# Stepwise replacements in an antibody Fv against CutA

The starting design was an antibody Fv modelled against the divalent-cation tolerance protein CutA from the Alteromonas/Salinimonas group. Its structures and every shift in binding were computational predictions, untested by experiment.

Target: MTIKLILCTVPNEDVANDIAYALLQNKLAACVNIIKGIRSVYEWQGKIETDTECQLIIKTNTQKVLQAYEKVSKLHPYDVPEWLELNAEASHAYGHWLQATLQ

Starting design: VH: QVQLVQSGAEVKKPGASVKVSCKASGYTDNKYFIHWVRQAPGQGLEWVGWINLLIGLTYYAQKFRGRVTMTRDTSISTAYMELSRLRSDDTAVYYCARVKMQRRKRGSILDPWGRGTLVTVSS VL: QAVLTQPPSVSGAPGQRVTISCTGSSSNIGAGTNVHWYQQLPGTAPKLLIYENNKRPSGVPDRFSGSKSGTSASLAITGLQAEDEADYYCQSVILIYKRIVFGGGTQLTVL

Folding the sequences together gives this model.
């Protein structure tokens, strides 16, 4: 069963919690993993910068992903937040649970 | 230089609506937010909300939810703010101001500002 | 109510130094967010004066400076001039929903 996995980084744990709870409360994601202590290395204004962030793994489906993106875009403190959509094959039992949860 | 050109002054009666425009001259990529800020006579600045010019999403301060609607027309680089069910304490100068998008950073700098649109609500 | 607290007024003589305080809380300035300052001359729109705590846009004299510490920020004006007579607003942001918060404004009088 094909589901959507979303990679989205946030600046700290408080933001991570706010986004995760908002997505679940609005049935826009079935589960959100929060991984703390992510070291992000990137170019900004011609310089290489490093930040500590949190990584969200958002588990949703094709029907909800656009609404999830719109919700996160409003909540997220970055103007252009990371939003990477991956297709994943879920086990039958997990995928069925996810689809039922998002109804 | 980027300039924000706002529509002219309005006089309205209580219960009416007003729609203020804010056009960005010399800017075409729409990678910015327009924030609306009002200032009642003799008072400080009060934030009304924002519109994302790129994707059209909006967020309104709680005080104005249900009465304010922000829209945009990207073809003419123009944002609009409509305030309904006007009352006398809505009399203010309504400013638009730009916040440039900061991809992995938070954009929060209001620059430039429009010159303001005076909205007078009186019976 | 203004979310950030500023003194309602300050005054100084030409050539003097004045400071304008901006006091926030753990939810705004204390969360590590930047503070910006705006000058509003009588009858005009606000204009960016200081951004990102202590940076000056092009055209703003170096006698204007800013700082931030803990939950508070400060604007300093040295060599005070008559044209500095204006209202000054500090501004920060609450990260979630990018909510703009302003100070109540400070009326600077040049004596």
């Amino acid at each position: 069963m094909t589901i959507k996995l979303i990679l989205c980084t946030v600046p700290n744990e408080d933001v991570a919690n706010d986004i995760a709870y908002a997505l679940l409360q609005n049935k826009l994601a079935a589960c959100v993993n929060i991984i703390k202590g992510i070291r992000s290395v990137y170019e900004w204004q011609g310089k290489i910068e490093t930040d500590t962030e949190c990584q969200l793994i958002i588990k949703t489906n094709t029907q909800k992903v656009l609404q999830a993106y719109e919700k996160v875009s409003k909540l997220h403190p970055y103007d252009v937040p990371e939003w990477l959509e991956l297709n994943a094959e879920a086990s039958h039992a997990y995928g069925h649970w996810l689809q039922a949860t998002l109804q | 230089q980027v300039q924000l050109v706002q529509s002219g002054a309005e006089v309205k009666k209580p219960g009416a609506s007003v729609k203020v425009s804010c056009k960005a001259s010399g800017y075409t990529d729409n990678k910015y937010f327009i924030h609306w800020v009002r200032q009642a006579p003799g008072q400080g600045l009060e934030w009304v909300g924002w519109i994302n010019l790129l994707i059209g999403l909006t967020y309104y301060a709680q005080k104005f939810r249900g009465r304010v609607t922000m829209t945009r027309d990207t073809s003419i680089s123009t944002a609009y703010m409509e305030l309904s069910r006007l009352r006398s304490d809505d009399t203010a100068v309504y400013y638009c101001a730009r916040v440039k998008m900061q991809r992995r950073k938070r954009g929060s700098i209001l620059d430039p500002w429009g010159r303001g649109t005076l909205v007078t609500v009186s019976s | 109510q203004a979310v950030l607290t500023q003194p309602p007024s300050v005054s100084g003589a030409p050539g003097q130094r004045v400071t304008i305080s901006c006091t926030g809380s753990s939810s705004n300035i204390g969360a590590g967010t930047n503070v910006h300052w705006y000058q509003q001359l009588p009858g005009t729109a606000p204009k960016l004066l200081i951004y990102e705590n202590n940076k000056r846009p092009s055209g703003v004299p170096d006698r204007f400076s800013g700082s931030k510490s803990g939950t508070s920020a400060s604007l300093a004006i040295t060599g005070l001039q008559a044209e500095d007579e204006a209202d000054y607003y500090c501004q920060s942001v609450i990260l979630i929903y990018k909510r703009i918060v302003f100070g109540g404004g400070t009326q600077l009088t040049v004596l």

Antibody residues are marked HC (heavy chain) or LC (light chain) and numbered sequentially along each chain; unmarked residues belong to CutA.

CDR-H3 lay along the target's P77–V80 loop and reached the strand residues Y42 and W44, with salt bridges from HC R104 to E53 and HC K105 to E49. CDR-H1 touched D79, and CDR-H2 rested on the helix bearing E70 and K74. CDR-L3 covered the end of that helix, along with V15 and D18. Each step was compared with the parent, the best design up to that point.

## 1. HC R103V

In CDR-H3, HC R103 shared a backbone hydrogen bond with V80. The calculation favored valine, which was carried forward. It packed against V80, as HC M101 now did, while HC R104 and HC K105 gained backbone bonds with V80 and D79, respectively. A β-branched residue may encourage the extended conformation needed for this pairing.

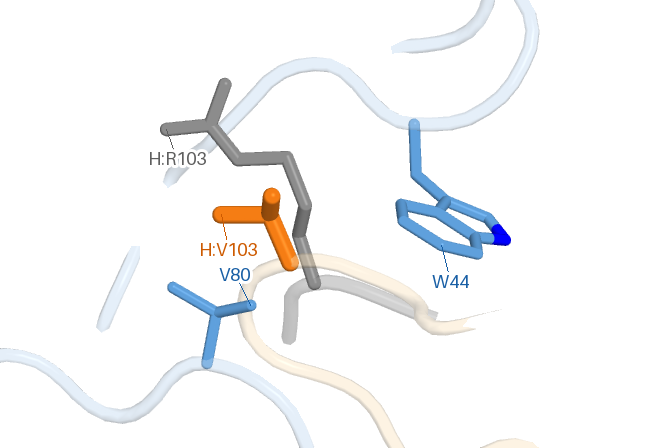
HC R103V near W44 and V80, with the old side chain gray, the new one orange and target residues blue. Only one of the repeated predictions is pictured each time, with dashes for its possible hydrogen bonds; the text goes by what most predictions agree on, which may be fewer bonds.

## 2. HC Q102R

HC Q102, in CDR-H3, lay against W44 and bonded to D79 through its backbone. Arginine was neither favored nor disfavored, and the parent stayed. Both contacts persisted, while HC K105 lost W44 and its E49 salt bridge at no apparent net cost.

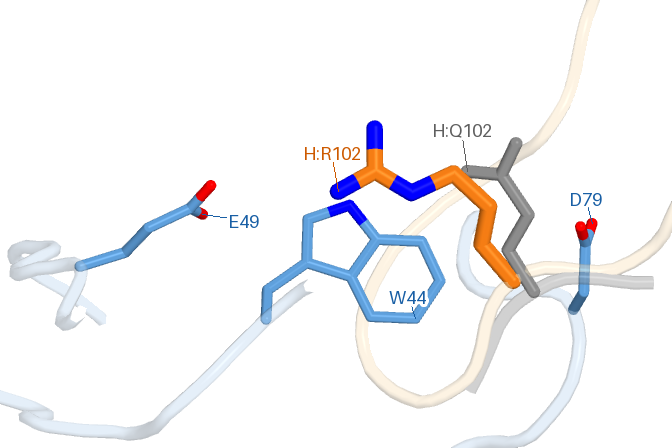
HC Q102R with W44, E49 and D79.

## 3. HC R106L + LC Y97G

HC R106 only grazed P77, Y78 and D79; LC Y97, in CDR-L3, contacted K74 and L75. The pair was favored by the calculation and retained. Leucine settled against P77, and glycine preserved a backbone bond with L75, though LC K98 lost its bond to S73. A nonpolar side chain plausibly suits the proline ring, but neither replacement was tested alone.

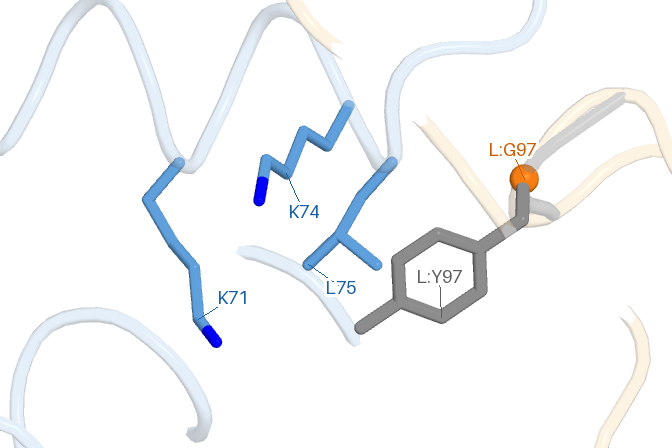
LC Y97G with K71, K74 and L75.

## 4. HC R104T

Besides its E53 salt bridge and V80 backbone bond, HC R104 packed against and hydrogen-bonded to Y42. Threonine was strongly disfavored. It made none of these interactions and merely brushed Y42 and Y78, probably lacking both the reach and the charge for this site.

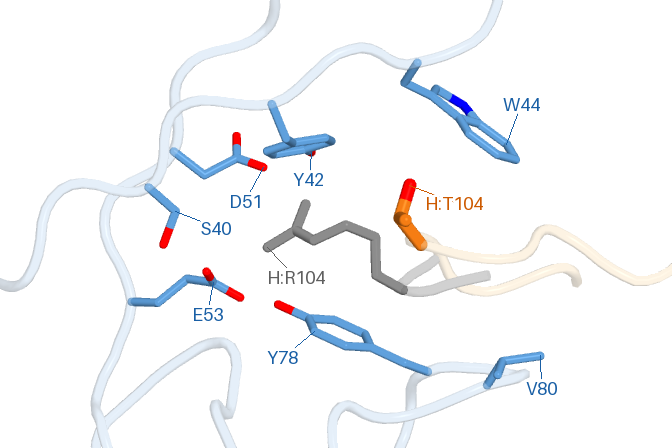
HC R104T with Y42, E53, Y78 and V80.

## 5. HC L57V

HC L57, in CDR-H2, rested on E70 and K74. The calculation favored valine, and this variant became the parent. Valine also touched S73, while HC I55 reached Y69 and the HC T58 backbone bonded to K74. The shorter side chain may have let the loop approach the helix.

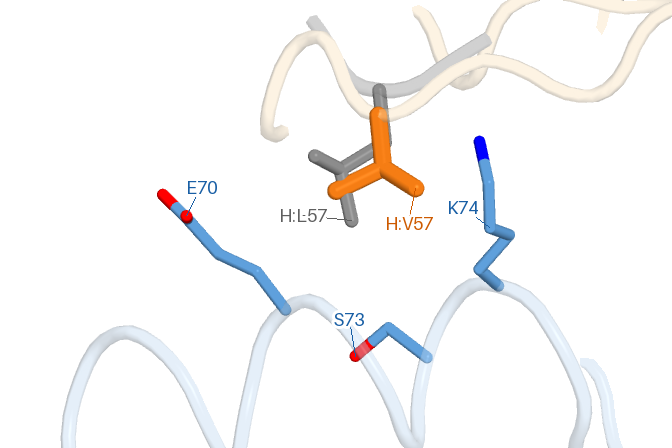
HC L57V with E70, S73 and K74.

## 6. HC L53F

HC L53, also in CDR-H2, had no persistent contact with CutA. The calculation was indifferent to phenylalanine, which was not kept. The ring likewise found no partner, suggesting a position outside the interface.

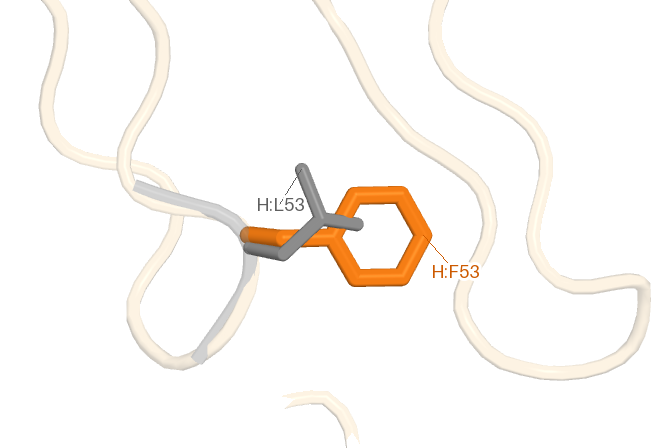
HC L53F, with no target residue near enough to be drawn.

## 7. HC F33N + HC V57Q

HC F33, in CDR-H1, lay against D79, and HC V57 against E70, S73 and K74. The combination was heavily disfavored. Neither amide held a stable contact, and although HC Q102 gained a backbone bond with V80, packing was lost at Y69, K74 and V80 by HC I55, HC W50 and HC M101, respectively. Removing two hydrophobic supports probably loosened the interface, though their shares are unknown.

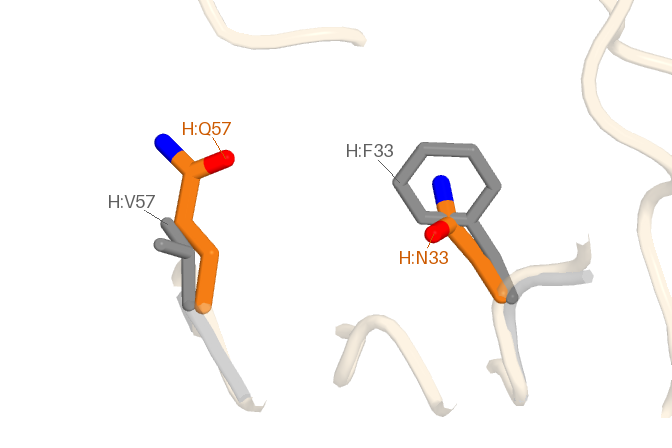
HC F33N + HC V57Q, with the parent overlaid on the variant's placement and no target residue within drawing range.

## 8. HC R104F

The parent's arginine engaged Y42, E53 and V80. Phenylalanine was disfavored by the calculation. Only the V80 backbone bond survived, so aromatic bulk apparently could not substitute for a flexible cation able to reach E53.

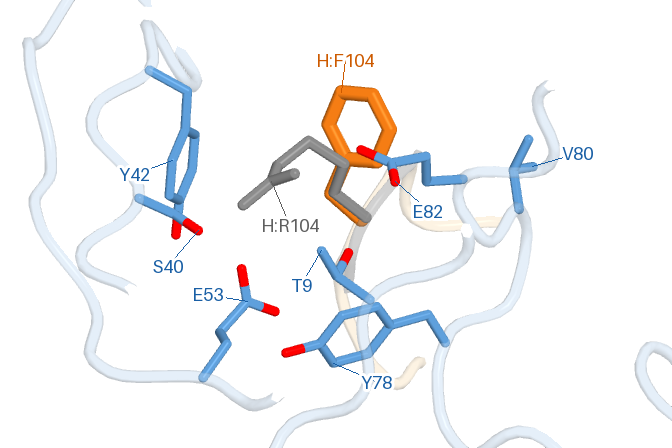
HC R104F with T9, Y42, E53 and V80.

## 9. HC Q102A + LC G97N

HC Q102 and LC G97 bonded through their backbones to D79 and L75, respectively. The calculation strongly disfavored the pair. Both bonds remained, asparagine added one to the K74 backbone, and LC K98 regained S73, whereas HC V57 lost S73 and LC I96 lost D18. These mixed changes do not readily explain so large a penalty.

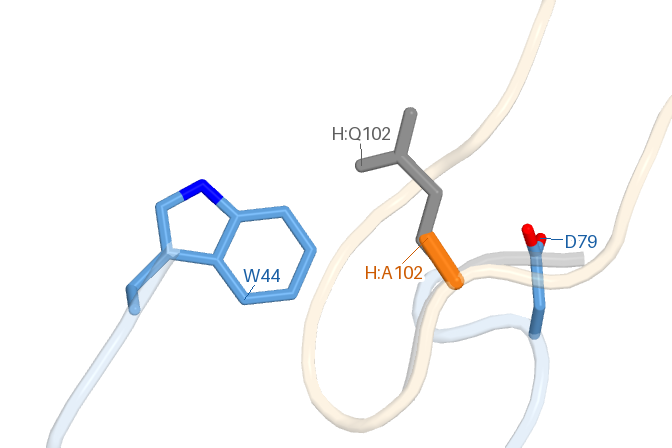
HC Q102A with W44 and D79.

## 10. HC M101H

HC M101, in CDR-H3, contacted D79 and V80. Histidine came out level with the parent and was not adopted. It touched only D79, and HC R104 and HC K105 each lost a hydrogen bond. New CDR-H3 packing against P11 and Y78 may have compensated.

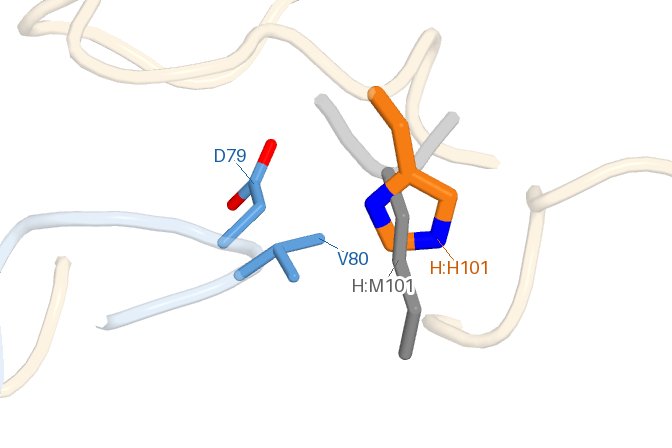
HC M101H with D79 and V80.

## 11. LC L95Y

LC L95, in CDR-L3, sat against V15 and P77. Tyrosine was sharply disfavored. It retained P77 but lost V15, although LC K98 regained its S73 bond. This nonpolar patch probably accommodates leucine more easily than a larger ring with a polar tip.

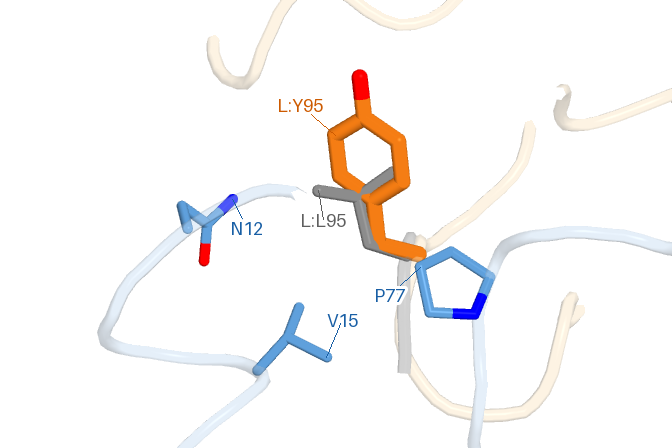
LC L95Y with N12, V15 and P77.

## 12. HC R104V

Valine replaced the arginine that contacted Y42, E53 and V80. The calculation disfavored it. Like phenylalanine, it kept just the V80 backbone bond. All three substitutes lost the salt bridge, and threonine's additional loss of that backbone bond may explain its larger penalty.

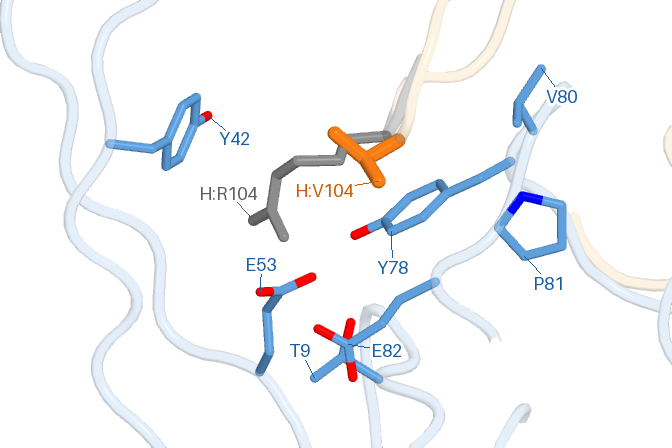
HC R104V with Y42, E53, Y78 and V80.

## 13. HC G107S

HC G107, in CDR-H3, made a backbone hydrogen bond to D79. Serine was favored by the calculation and entered the parent. That bond held, HC R104 gained Y78 and LC K98 regained S73, while HC V57 lost S73. Serine added no contact itself, so it may have acted by restricting the loop's flexibility.

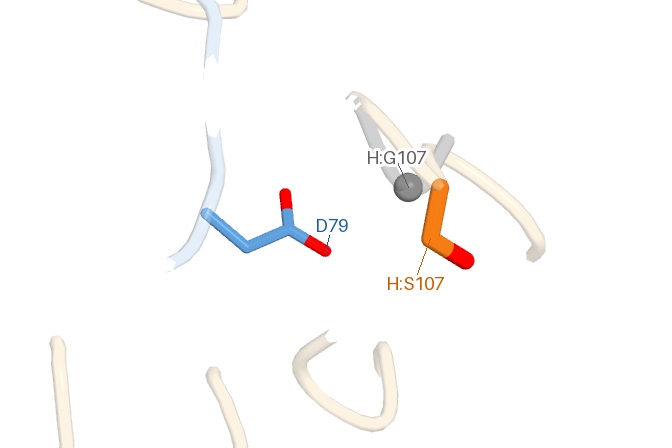
HC G107S with D79.

## 14. HC Y59H

HC Y59, in CDR-H2, leaned on K74. The calculation showed no clear preference, and tyrosine stayed. Histidine maintained that contact and HC V57 recovered S73; either ring seemed able to lie along the lysine.

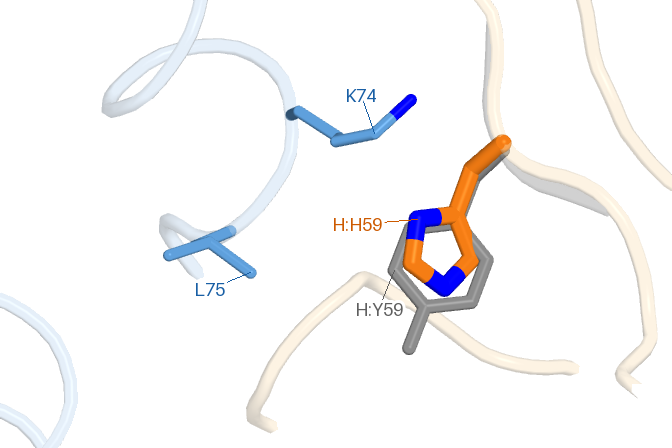
HC Y59H with K74 and L75.

## 15. HC Q102G

In this parent, HC Q102 touched W44 and made backbone bonds to D79 and V80. Glycine was disfavored. Only its D79 bond remained, and HC R104 lost Y78. Removing the side chain probably cost both packing surface and backbone order.

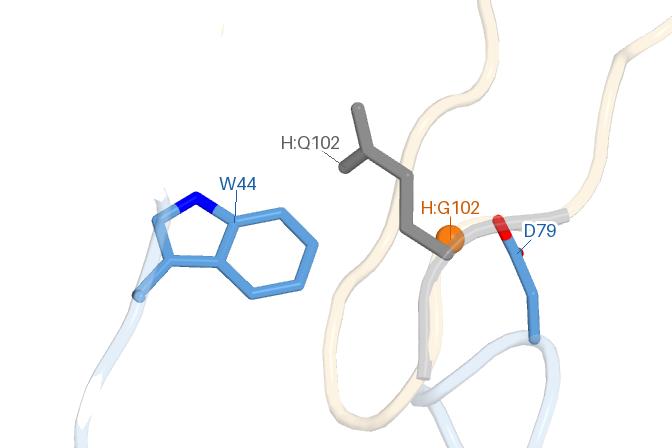
HC Q102G with W44 and D79.

## 16. HC V103W + HC K105I

HC V103 contacted V80, while HC K105 lay across Y42 and W44, hydrogen-bonded to Y42 and paired with E49. The calculation disfavored this variant by a wide margin. Tryptophan met Y42 and W44 instead of V80, isoleucine kept only the backbone bond with D79, and HC R104 lost Y78 and V80. Added bulk, lost charge or both may have unseated the loop.

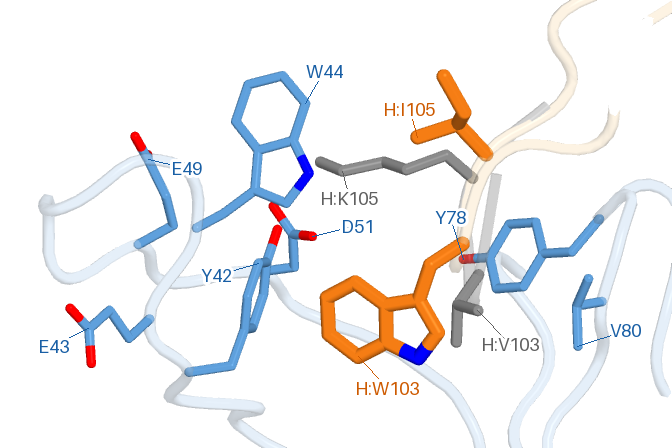
HC V103W + HC K105I with Y42, W44, E49 and V80.

## 17. HC W50L + HC S107R

HC W50, in CDR-H2, flanked K74, and the HC S107 backbone bonded to D79. The pair was disfavored by the calculation. Arginine kept that bond, but leucine made no lasting contact, HC T58 lost K74 and HC R104 lost Y78. Reduced packing around K74 is a plausible cause, although arginine may also have contributed.

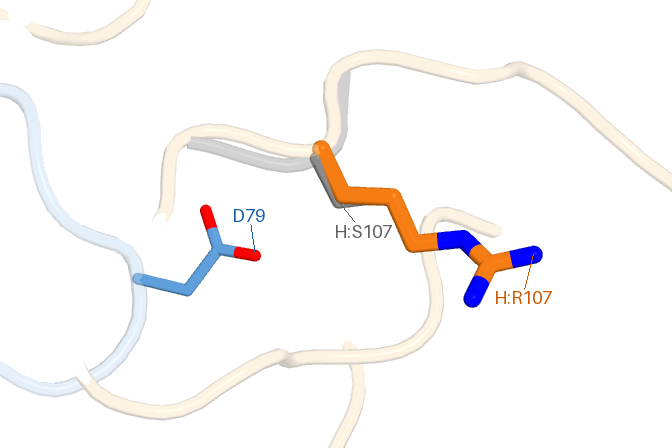
HC S107R with D79.

## 18. HC Q102A

Here alanine alone replaced the glutamine that contacted W44, D79 and V80. It was neither favored nor disfavored, leaving the parent in place. The V80 bond was lost, but W44 and D79 remained engaged, so a methyl group apparently supplied what glycine lacked. This points to LC G97N as the liability in step 9, although the parents differed.

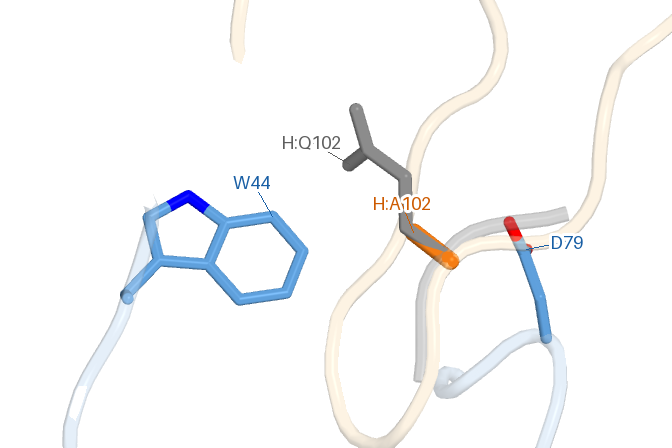
HC Q102A with W44 and D79.

## The final design and what CutA asks of a binder

The best design arose in step 13 and carried HC L57V + HC R103V + HC R106L + HC G107S + LC Y97G. The calculation strongly favored it over the start, and its interface was predicted with confidence.

Final design: VH: QVQLVQSGAEVKKPGASVKVSCKASGYTDNKYFIHWVRQAPGQGLEWVGWINLLIGVTYYAQKFRGRVTMTRDTSISTAYMELSRLRSDDTAVYYCARVKMQVRKLSSILDPWGRGTLVTVSS VL: QAVLTQPPSVSGAPGQRVTISCTGSSSNIGAGTNVHWYQQLPGTAPKLLIYENNKRPSGVPDRFSGSKSGTSASLAITGLQAEDEADYYCQSVILIGKRIVFGGGTQLTVL

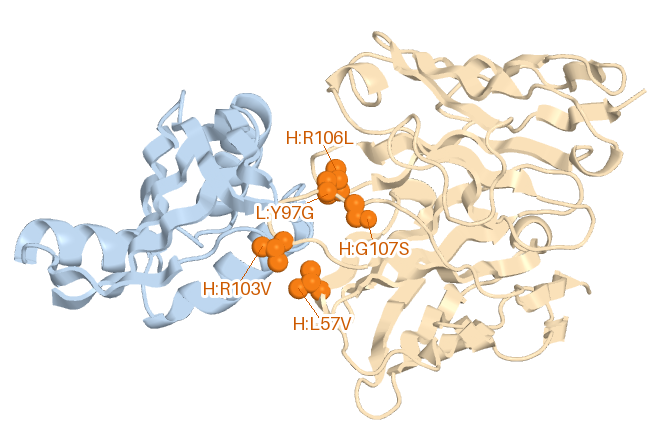
The final complex, with CutA pale blue, the Fv pale orange and side chains that differ from the start as orange spheres.

The predictions favored a CDR-H3 whose backbone paired with D79 and V80, with a long cation at HC 104 reaching E53 beside Y42. They favored valine at HC 103 against V80, serine over glycine at HC 107, and at least a methyl group at HC 102 against W44. HC K105 near E49 and HC L106 on P77 completed this arrangement, though neither was varied alone.

On the helical side, the preferred design placed compact HC V57 and aromatic HC W50 and HC Y59 around K74, aliphatic LC L95 against V15 and P77, and the backbone of LC G97 against L75. HC 53, HC 59 and HC 101 each tolerated the one alternative tried.

The calculations argued against uncharged residues at HC 104, glycine at HC 102 and tyrosine at LC 95. On the less direct evidence of paired replacements, they also discouraged amides at HC 33, HC 57 and LC 97, tryptophan at HC 103 with isoleucine at HC 105, and leucine at HC 50 with arginine at HC 107.